A valine on one strand of the target leaves its backbone open to hydrogen bonding, among loops that mix hydrophobic and acidic side chains. The target is a Suppressor of fused-like domain-containing protein from Actinomycetes, and the binder is a nanobody.

Target sequence: MVKRPPLPETRPLVSRFLAARLGGECSTRAYYDEREDHAVAVVEALGSPETPLSTFSTASLHAHENRLEGEDRLEGEDIRVELLMTVLSSHDYAGNVVATAAFNIMKSGWLAAPGVVFPDAVREYSATSTTPHVMWTEPFVFDDLSTASVEGVTQDIHWLQAVPLTTREVEFLRAEGYDALTARLEAGDAPYFDLARESTV

Starting nanobody: EVQLLESGGGEVQPGGSLRLSCAASGFPFSTFMDSWYRQAPGKQREWVSVIYDPAIISYAESVKGRFTISRDNAKNTLYLQMSSLRAEDTAVYYCAKLEVEGGYKEWYWGQGTLVTVKP

In silico complex, binder last:
């Protein structure tokens, strides 16, 4: 009988921290990779920050290093993250999006930081989405999730928020930079929660 | 062509201060994770500080409270303000930029600038 991997002992502390801040109807769900060698907990907050939105946040990724692996390892960097995504509730695959992103960090050594793109993160779960990519950003939906000290957790936790991007927006990011793209998204009042939105560039 | 050029190194007394600069060309601002590293004679290169605009700044424990990293996007320039310098801070200091997208990574390094803290 294959035994599923355990979640870290600090996971309930982070889940409670999130539940107090996200609002809506919260529950926690474990996601497993295909071989069930890895697990990540995701808090699902239905109606957060308000209907018709829902918010999905990892709650166990902080127990894993968020840095380069192997020969590219950045010695001395120990930045612990959790991943957050707020979407229209009709995008019911968002939990899978953040869970798969977490597995890329845990299994494949991907680095998540503001301005970093995870290509095709949405496309993996929706072929029809106009925003197939995810850029990570400083949280802007929930004021107290930027960097947080969670009681009973030794490391500070840096929340990163997913901003789904069109392919043209990723091309713009590469050419013009993070500040330029965020200015365009703000000026266009781009609905970050709508994975069928039009491109701002 | 992508280039990184450090400056501001020199000799200083213990307890003194220096400001290192790294001028970048060929990069868009804010698309990269910017870092300072240093390498003392006979030692491995070690991480000193990182800045992820706009949100995250972090320091190696050995320099925390004494060094300050900052970035001027208008000048495409990275800075390291060093104060309360000690003999163990003597090293060649390198700026580095890391381009990251998903699982793809590309490092860019400067040539280094020497900081000597006199005994």
């Amino acid at each position: 009988m294959v035994k599923r991997p355990p979640l870290p002992e600090t996971r309930p502390l982070v889940s409670r921290f999130l539940a107090a801040r996200l609002g809506g109807e919260c529950s926690t769900r474990a996601y497993y990779d295909e071989r069930e060698d890895h697990a990540v907990a995701v808090v699902e907050a239905l109606g957060s920050p308000e209907t018709p939105l829902s918010t999905f946040s990892t709650a166990s990724l902080h127990a894993h290093e968020n840095r380069l692996e192997g020969e590219d390892r950045l010695e001395g960097e120990d930045i612990r993250v959790e991943l957050l995504m707020t979407v229209l509730s009709s995008h019911d695959y968002a939990g899978n999006v953040v869970a798969t992103a977490a597995f890329n960090i845990m299994k494949s050594g991907w680095l998540a930081a503001p301005g970093v793109v995870f290509p095709d993160a949405v496309r993996e779960y929706s072929a029809t989405s106009t925003t197939p990519h995810v850029m990570w950003t400083e949280p802007f939906v929930f004021d107290d999730l930027s960097t947080a000290s969670v009681e009973g957790v030794t490391q500070d936790i840096h929340w990163l928020q997913a901003v789904p991007l069109t392919t043209r927006e990723v091309e713009f990011l590469r050419a013009e930079g993070y500040d330029a793209l965020t200015a365009r998204l703000e000026a266009g009042d781009a609905p970050y929660f709508d994975l069928a939105r039009e491109s701002t560039v | 062509e992508v280039q990184l050029l450090e400056s501001g190194g020199g000799e200083v007394q213990p307890g003194g201060s220096l400001r290192l600069s790294c001028a970048a060309s060929g990069f868009p601002f804010s698309t990269f994770m910017d870092s300072w590293y240093r390498q003392a004679p006979g030692k491995q290169r070690e991480w000193v500080s990182v800045i992820y605009d706009p949100a995250i700044i972090s320091y190696a424990e050995s320099v925390k409270g004494r060094f300050t990293i900052s970035r001027d996007n208008a000048k495409n320039t990275l800075y390291l303000q060093m104060s309360s310098l000690r003999a163990e801070d003597t090293a060649v200091y390198y700026c580095a930029k890391l381009e990251v997208e998903g699982g793809y990574k590309e490092w860019y390094w400067g040539q280094g600038t020497l900081v000597t803290v006199k005994p």

Every structure and effect on binding here is a computational prediction, not a measurement. Residues are numbered sequentially along each chain, not by an antibody scheme.

That valine is Val117, and it pairs backbone to backbone with Gly102 in the nanobody's CDR3. Next door, the binder's Glu101 forms a salt bridge with target Arg174, while CDR1 and CDR2 cover hydrophobic target residues such as Leu111 and Ile79. Each mutant is compared with its parent, the best design so far, and replaces it only by ranking better.

## P28L and S30R

These CDR1 substitutions leave computed binding about the same. The binder's Pro28 and Ser30 rest on target Ala175 and Tyr178, whereas the new leucine only grazes Leu173 and Arg174, and the arginine Gly115. Binder Met33 gains contact with target Leu68, which may offset the looser fit.

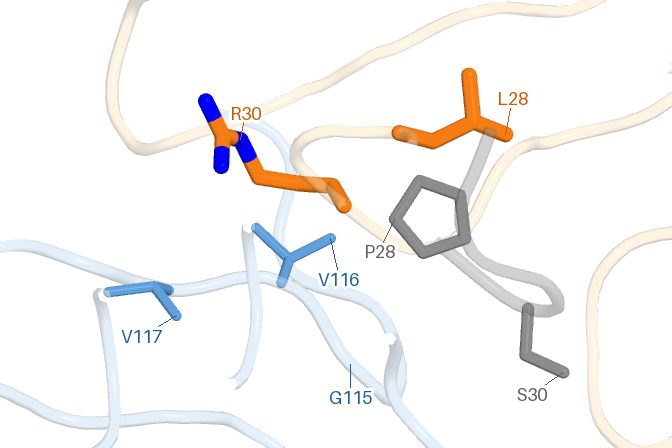
S30R and P28L near target Gly115, Val116 and Val117, with the old binder laid onto the new pose, old side chains gray, new ones orange and target residues blue. Dashes in these pictures mark polar contacts in a single prediction; only those that persist from model to model count as bonds in the text.

## S30D and E101D

With two new aspartates, the mutant ranks worse. In the parent, Ser30 touches target Tyr178, and Glu101 lies against target Val117 while pairing with Arg174. A shorter acid might struggle to reach that arginine, but the mutant cannot be placed reliably and neither substitution is tested alone.

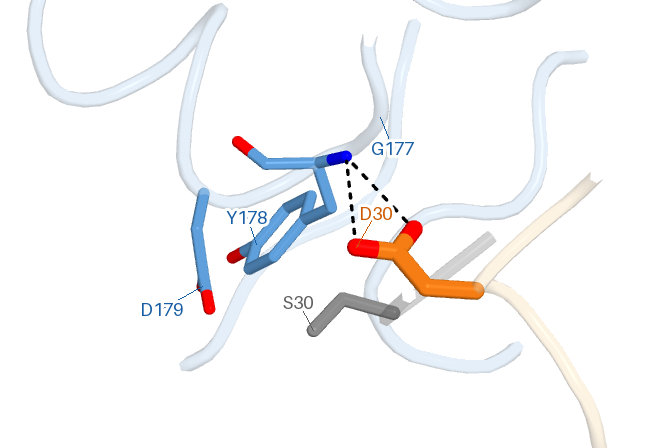
S30D with target Gly177, Tyr178 and Asp179.

## W107Q

Computed binding goes down sharply. The parent's Trp107, in CDR3, leans on target Leu74, and the smaller, polar glutamine yields no dependable model of the complex. Lost hydrophobic contact may matter in this parent, though that does not establish a need for tryptophan.

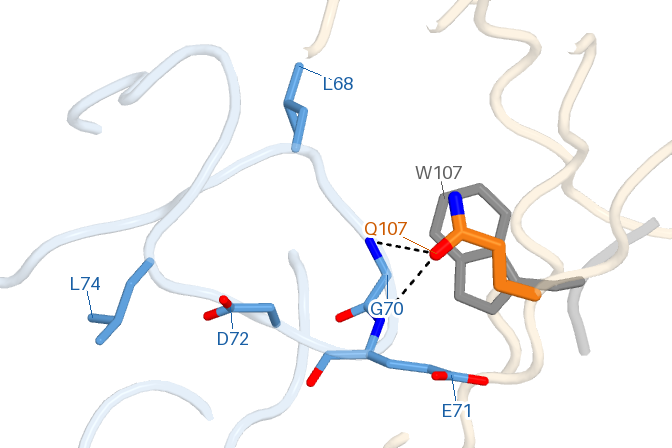
W107Q beside target Leu68, Glu71, Asp72 and Leu74.

## Y52V and V100I

This mutant ranks far worse. Binder Tyr52 ordinarily covers target Ile79 and Ala113, and binder Val100 fits against Leu111 and Val116. Removing the ring could leave a gap, or the isoleucine could crowd its neighbours, but the pose is too uncertain to tell.

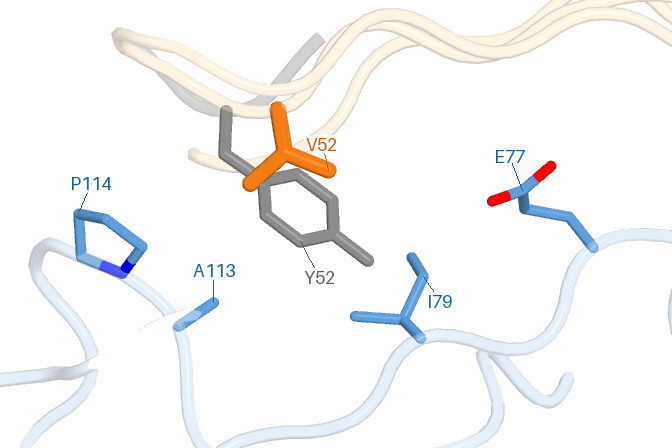
Y52V with target Glu77, Ile79, Ala113 and Pro114.

## I56P and W107H

Predicted binding is essentially unchanged. Binder position 56 trades packing on target Ile79 and His158 for a light touch on Glu138, and position 107 leaves Leu74 to brush Leu68 and Asp72. The nanobody shifts, taking its Tyr52 off target Ile79 and bringing its Trp47 onto Leu74, perhaps in compensation.

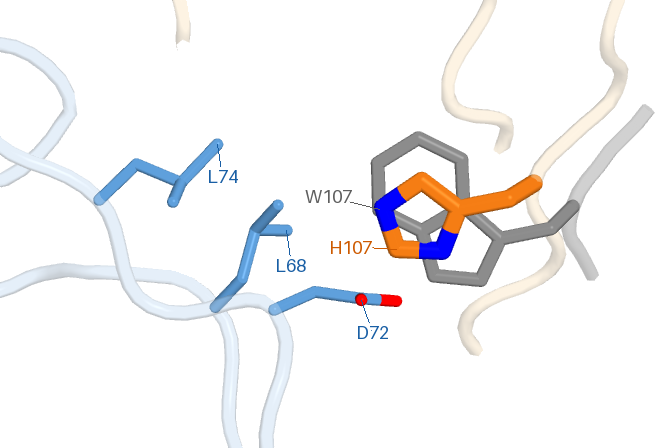
W107H near target Leu68, Asp72 and Leu74.

## Y52K and E101W

The pair ranks about level with the parent. Binder Trp101 gives up the salt bridge but spreads across target Val117, Pro119 and Val170, a nonpolar surface suited to its ring. In a shifted pose, binder Lys52 meets target Leu74 instead of Ile79 and Ala113. Gains and losses may cancel.

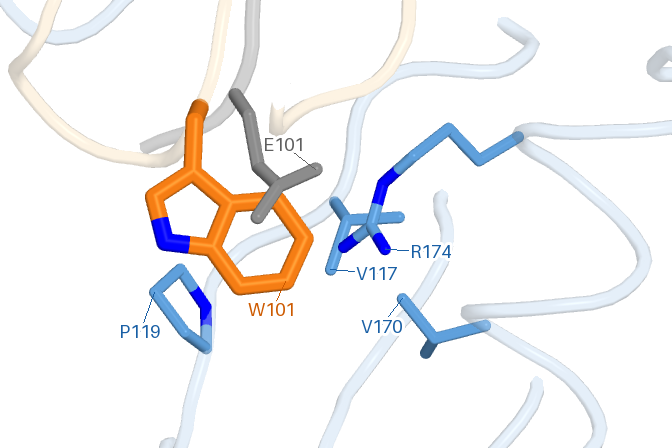
E101W with target Val117, Pro119, Val170 and Arg174.

## T31N and M33I

Computed binding goes up, and this mutant becomes the parent. Where binder Thr31 only skims target Tyr178, Asn31 hydrogen bonds to the backbone of Gly115. The binder's branched Ile33 keeps methionine's contact with target Leu111 and exchanges Leu74 for Leu68.

The pose shifts too: binder Ile56 moves from target Ile79 to Pro114, and binder Trp107 leaves Leu74. Either substitution, or both, could account for the gain.

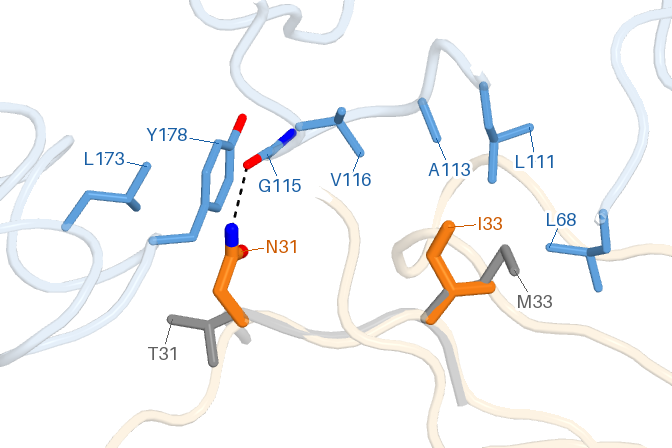
M33I and T31N among target Leu68, Leu111, Gly115 and Tyr178.

## Y52I and G102I

The two isoleucines are predicted to impair binding severely, and no trustworthy pose emerges. One removes the binder ring that covers target Ile79, Ala113 and Pro114. The other puts a branched side chain where the binder's backbone meets target Val117, plausibly obstructing that close approach.

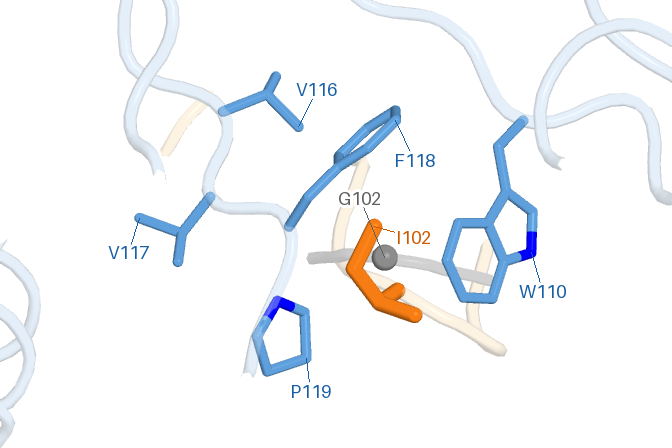
G102I beside target Trp110, Val116, Val117, Phe118 and Pro119.

## Y52Q and V100M

This mutant is predicted to bind far worse. Glutamine offers less hydrophobic surface than binder Tyr52, and methionine is longer than the valine nestled against target Leu111 and Val116. Either could spoil the fit, but the new contacts cannot be modelled with confidence.

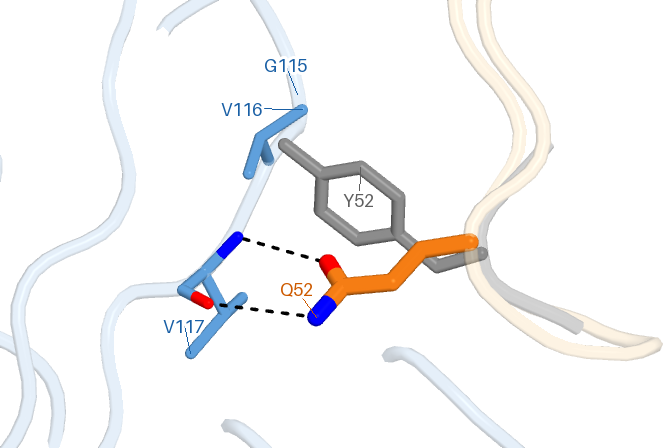
Y52Q, with the old binder laid onto the new pose and target Gly115, Val116 and Val117 drawn.

## A55S and S58K

These CDR2 substitutions rank better, and both carry forward. The binder's Ala55 and Ser58 hardly reach the target. Now Ser55 hydrogen bonds to target Glu138, and Lys58 lays its long side chain on target Ile79, in an acidic loop that may welcome its charge. The pair comes out ahead even though binder Asn31 loses its bond to target Gly115.

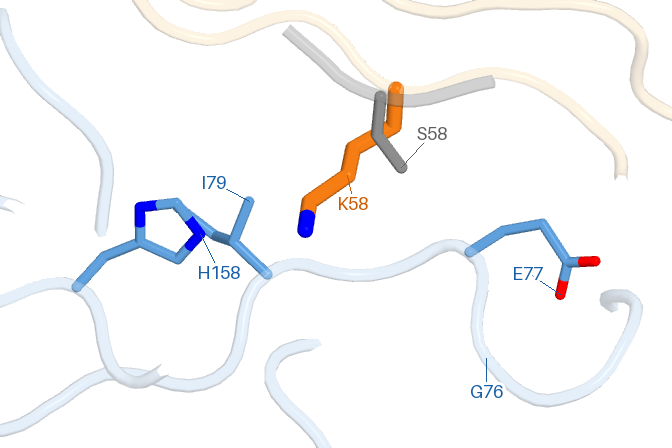
S58K with target Gly76, Glu77, Ile79 and His158.

## D53S

This single substitution is predicted to improve binding, giving a new parent. Binder Asp53 rests on target Pro114 but holds a negative charge close to Glu138. Serine keeps the packing and turns that likely repulsion into a hydrogen bond.

CDR1 also gains contacts: its Phe29 meets target Arg174, and its Ser30 and Asn31 bond to the target backbone at Gly177 and Gly115.

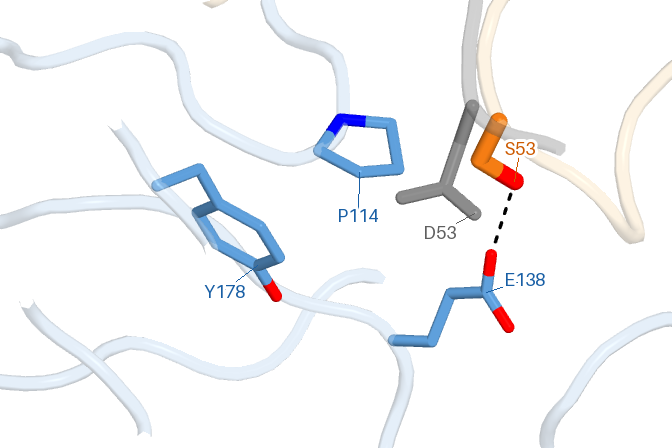
D53S with target Pro114, Glu138 and Tyr178.

## I56H

Computed binding goes down. Binder Ile56 touches target Ile79, Pro114, Glu138 and His158, but histidine retains only Pro114 and Glu138. Nearby, binder Tyr52 loses its hold on target Leu68 and Glu77. The flat, more polar ring seems to fit this spot less well.

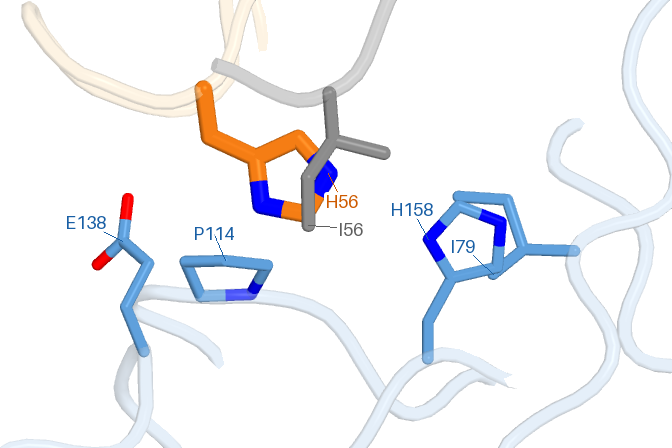
I56H among target Ile79, Pro114, Glu138 and His158.

## Y52M and S55N

The mutant ranks worse than its parent. Binder Met52 still covers target Ile79 and Ala113, but lacks tyrosine's contact with Leu68 and its hydrogen bond to the Glu77 backbone. Binder Asn55 preserves the bond to target Glu138, so position 52 is the likelier cause, although the pair cannot prove it.

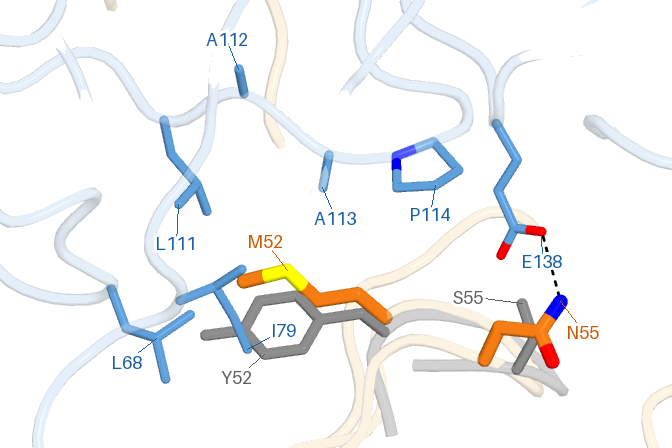
Y52M and S55N with target Leu68, Ile79, Ala113 and Glu138.

## N31T

Restoring threonine makes little difference to computed binding, and the parent keeps Asn31. Both residues hydrogen bond to the target's Gly115 backbone, with threonine packing against Gly115 and Val116 in place of Tyr178. In this setting, either small polar side chain appears to serve.

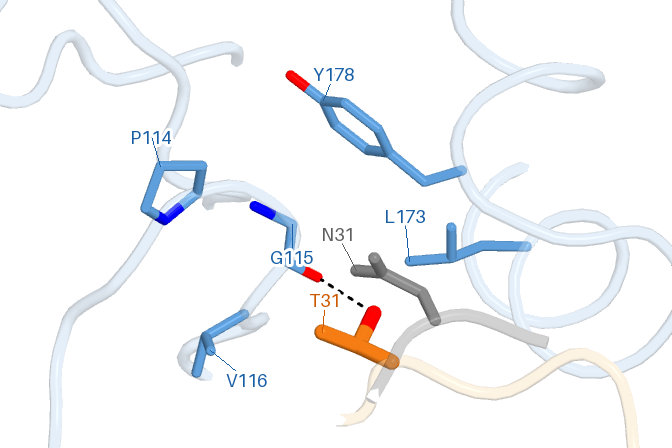
N31T near target Gly115, Val116 and Tyr178.

## P28W and F29R

This mutant is predicted to bind about as well as the parent. Binder position 28 only grazes target Arg174, whether proline or tryptophan, and Arg29 makes slighter contact with it than Phe29 does. Binder Glu101 gains packing on target Val117. This end of CDR1 looks tolerant.

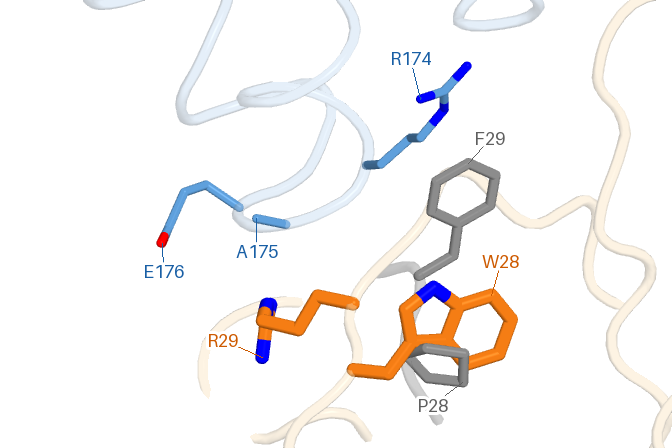
F29R and P28W beside target Arg174, Ala175 and Glu176.

## Y52R and S55K

Adding these two positive charges is predicted to impair binding. Binder Arg52 keeps target Ile79 and Ala113 but loses Leu68 and the Glu77 backbone bond. Binder Lys55 lies against target Glu138 without serine's hydrogen bond. Opposite charge alone apparently cannot replace well-placed bonds.

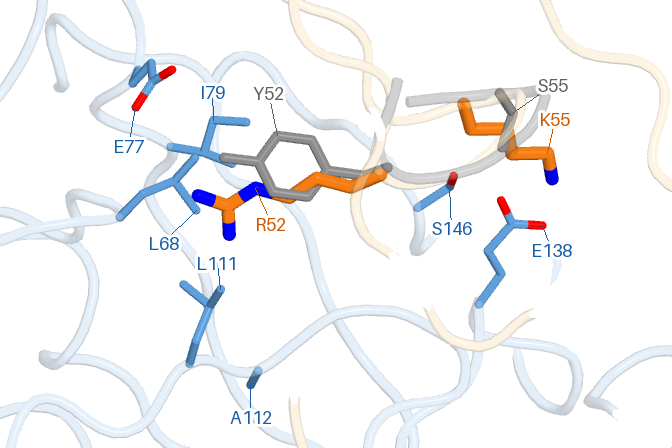
Y52R and S55K with target Leu68, Glu77, Ile79 and Glu138.

## G102Y

Computed binding goes down steeply. Binder Tyr102 reaches target Pro119, but the backbone pairing with Val117 disappears, along with CDR1's bonds to target Gly115 and Gly177. As a lone substitution, it supports the idea that a bulky side chain here keeps the two backbones apart.

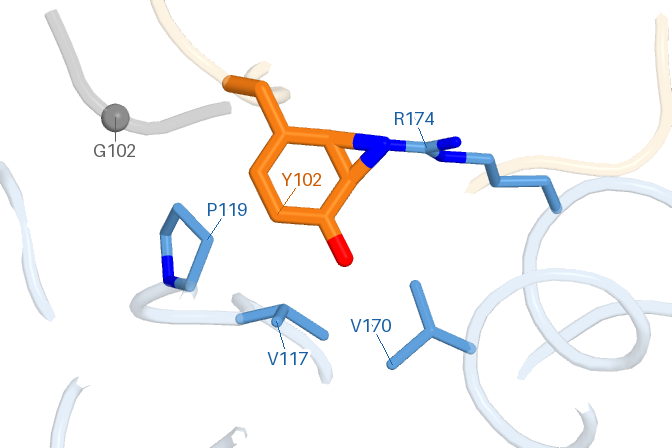
G102Y near target Val117, Pro119, Val170 and Arg174, with the old binder laid onto the new pose.

## W107I

The mutant ranks about the same, so the parent stands. Binder Trp107 now sits on target Leu68 and Glu69, while isoleucine makes no consistent contact. The contacts do not explain why this loss is tolerated when W107Q is so costly, though the two have different parents.

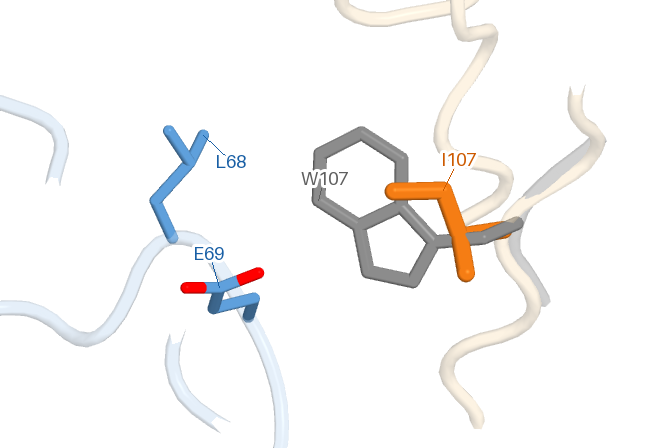
W107I with target Leu68 and Glu69.

## The top-ranked design

The best design of the series carries T31N, M33I, D53S, A55S and S58K. It ranks far better than the start, and its interface is predicted with confidence.

Final nanobody: EVQLLESGGGEVQPGGSLRLSCAASGFPFSNFIDSWYRQAPGKQREWVSVIYSPSIIKYAESVKGRFTISRDNAKNTLYLQMSSLRAEDTAVYYCAKLEVEGGYKEWYWGQGTLVTVKP

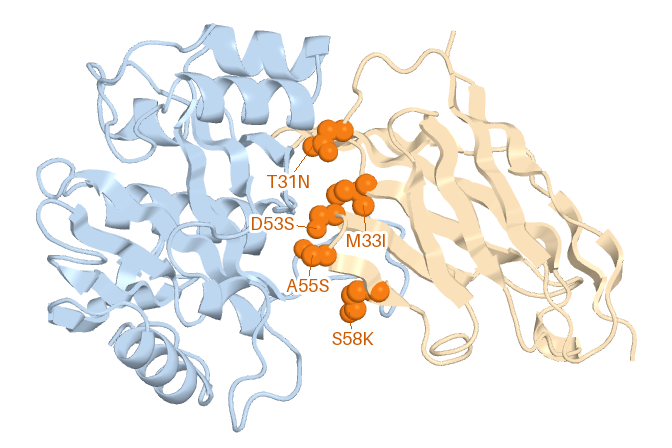
The whole final complex, with the target pale blue, the binder pale orange and side chains that differ from the start as orange spheres.

## What this target wants

In CDR3, the predictions favor glycine at 102 for backbone pairing with target Val117. Beside it, the top design keeps a compact Val100 on target Leu111 and Val116, and Glu101 opposite target Arg174, though neither position is varied alone.

In CDR2, they favor small hydrogen bond donors at 53 and 55 facing target Glu138, with Ile56 and Lys58 against target Ile79. Binder Tyr52 supplies both hydrophobic cover and a bond to the target backbone. It is only ever replaced alongside another substitution, and all those mutants rank worse except Y52K with E101W.

In CDR1, the favored combination is a small polar residue at 31 for the target's Gly115 backbone and isoleucine at 33 against target Leu68 and Leu111. Binder positions 28 and 29 look permissive, while tolerance at 107 seems to depend on the replacement and its surroundings.

The predictions argue against bulk at binder position 102, a negative charge at 53, histidine at 56, and trading CDR2's hydrogen bonds for long, positively charged side chains.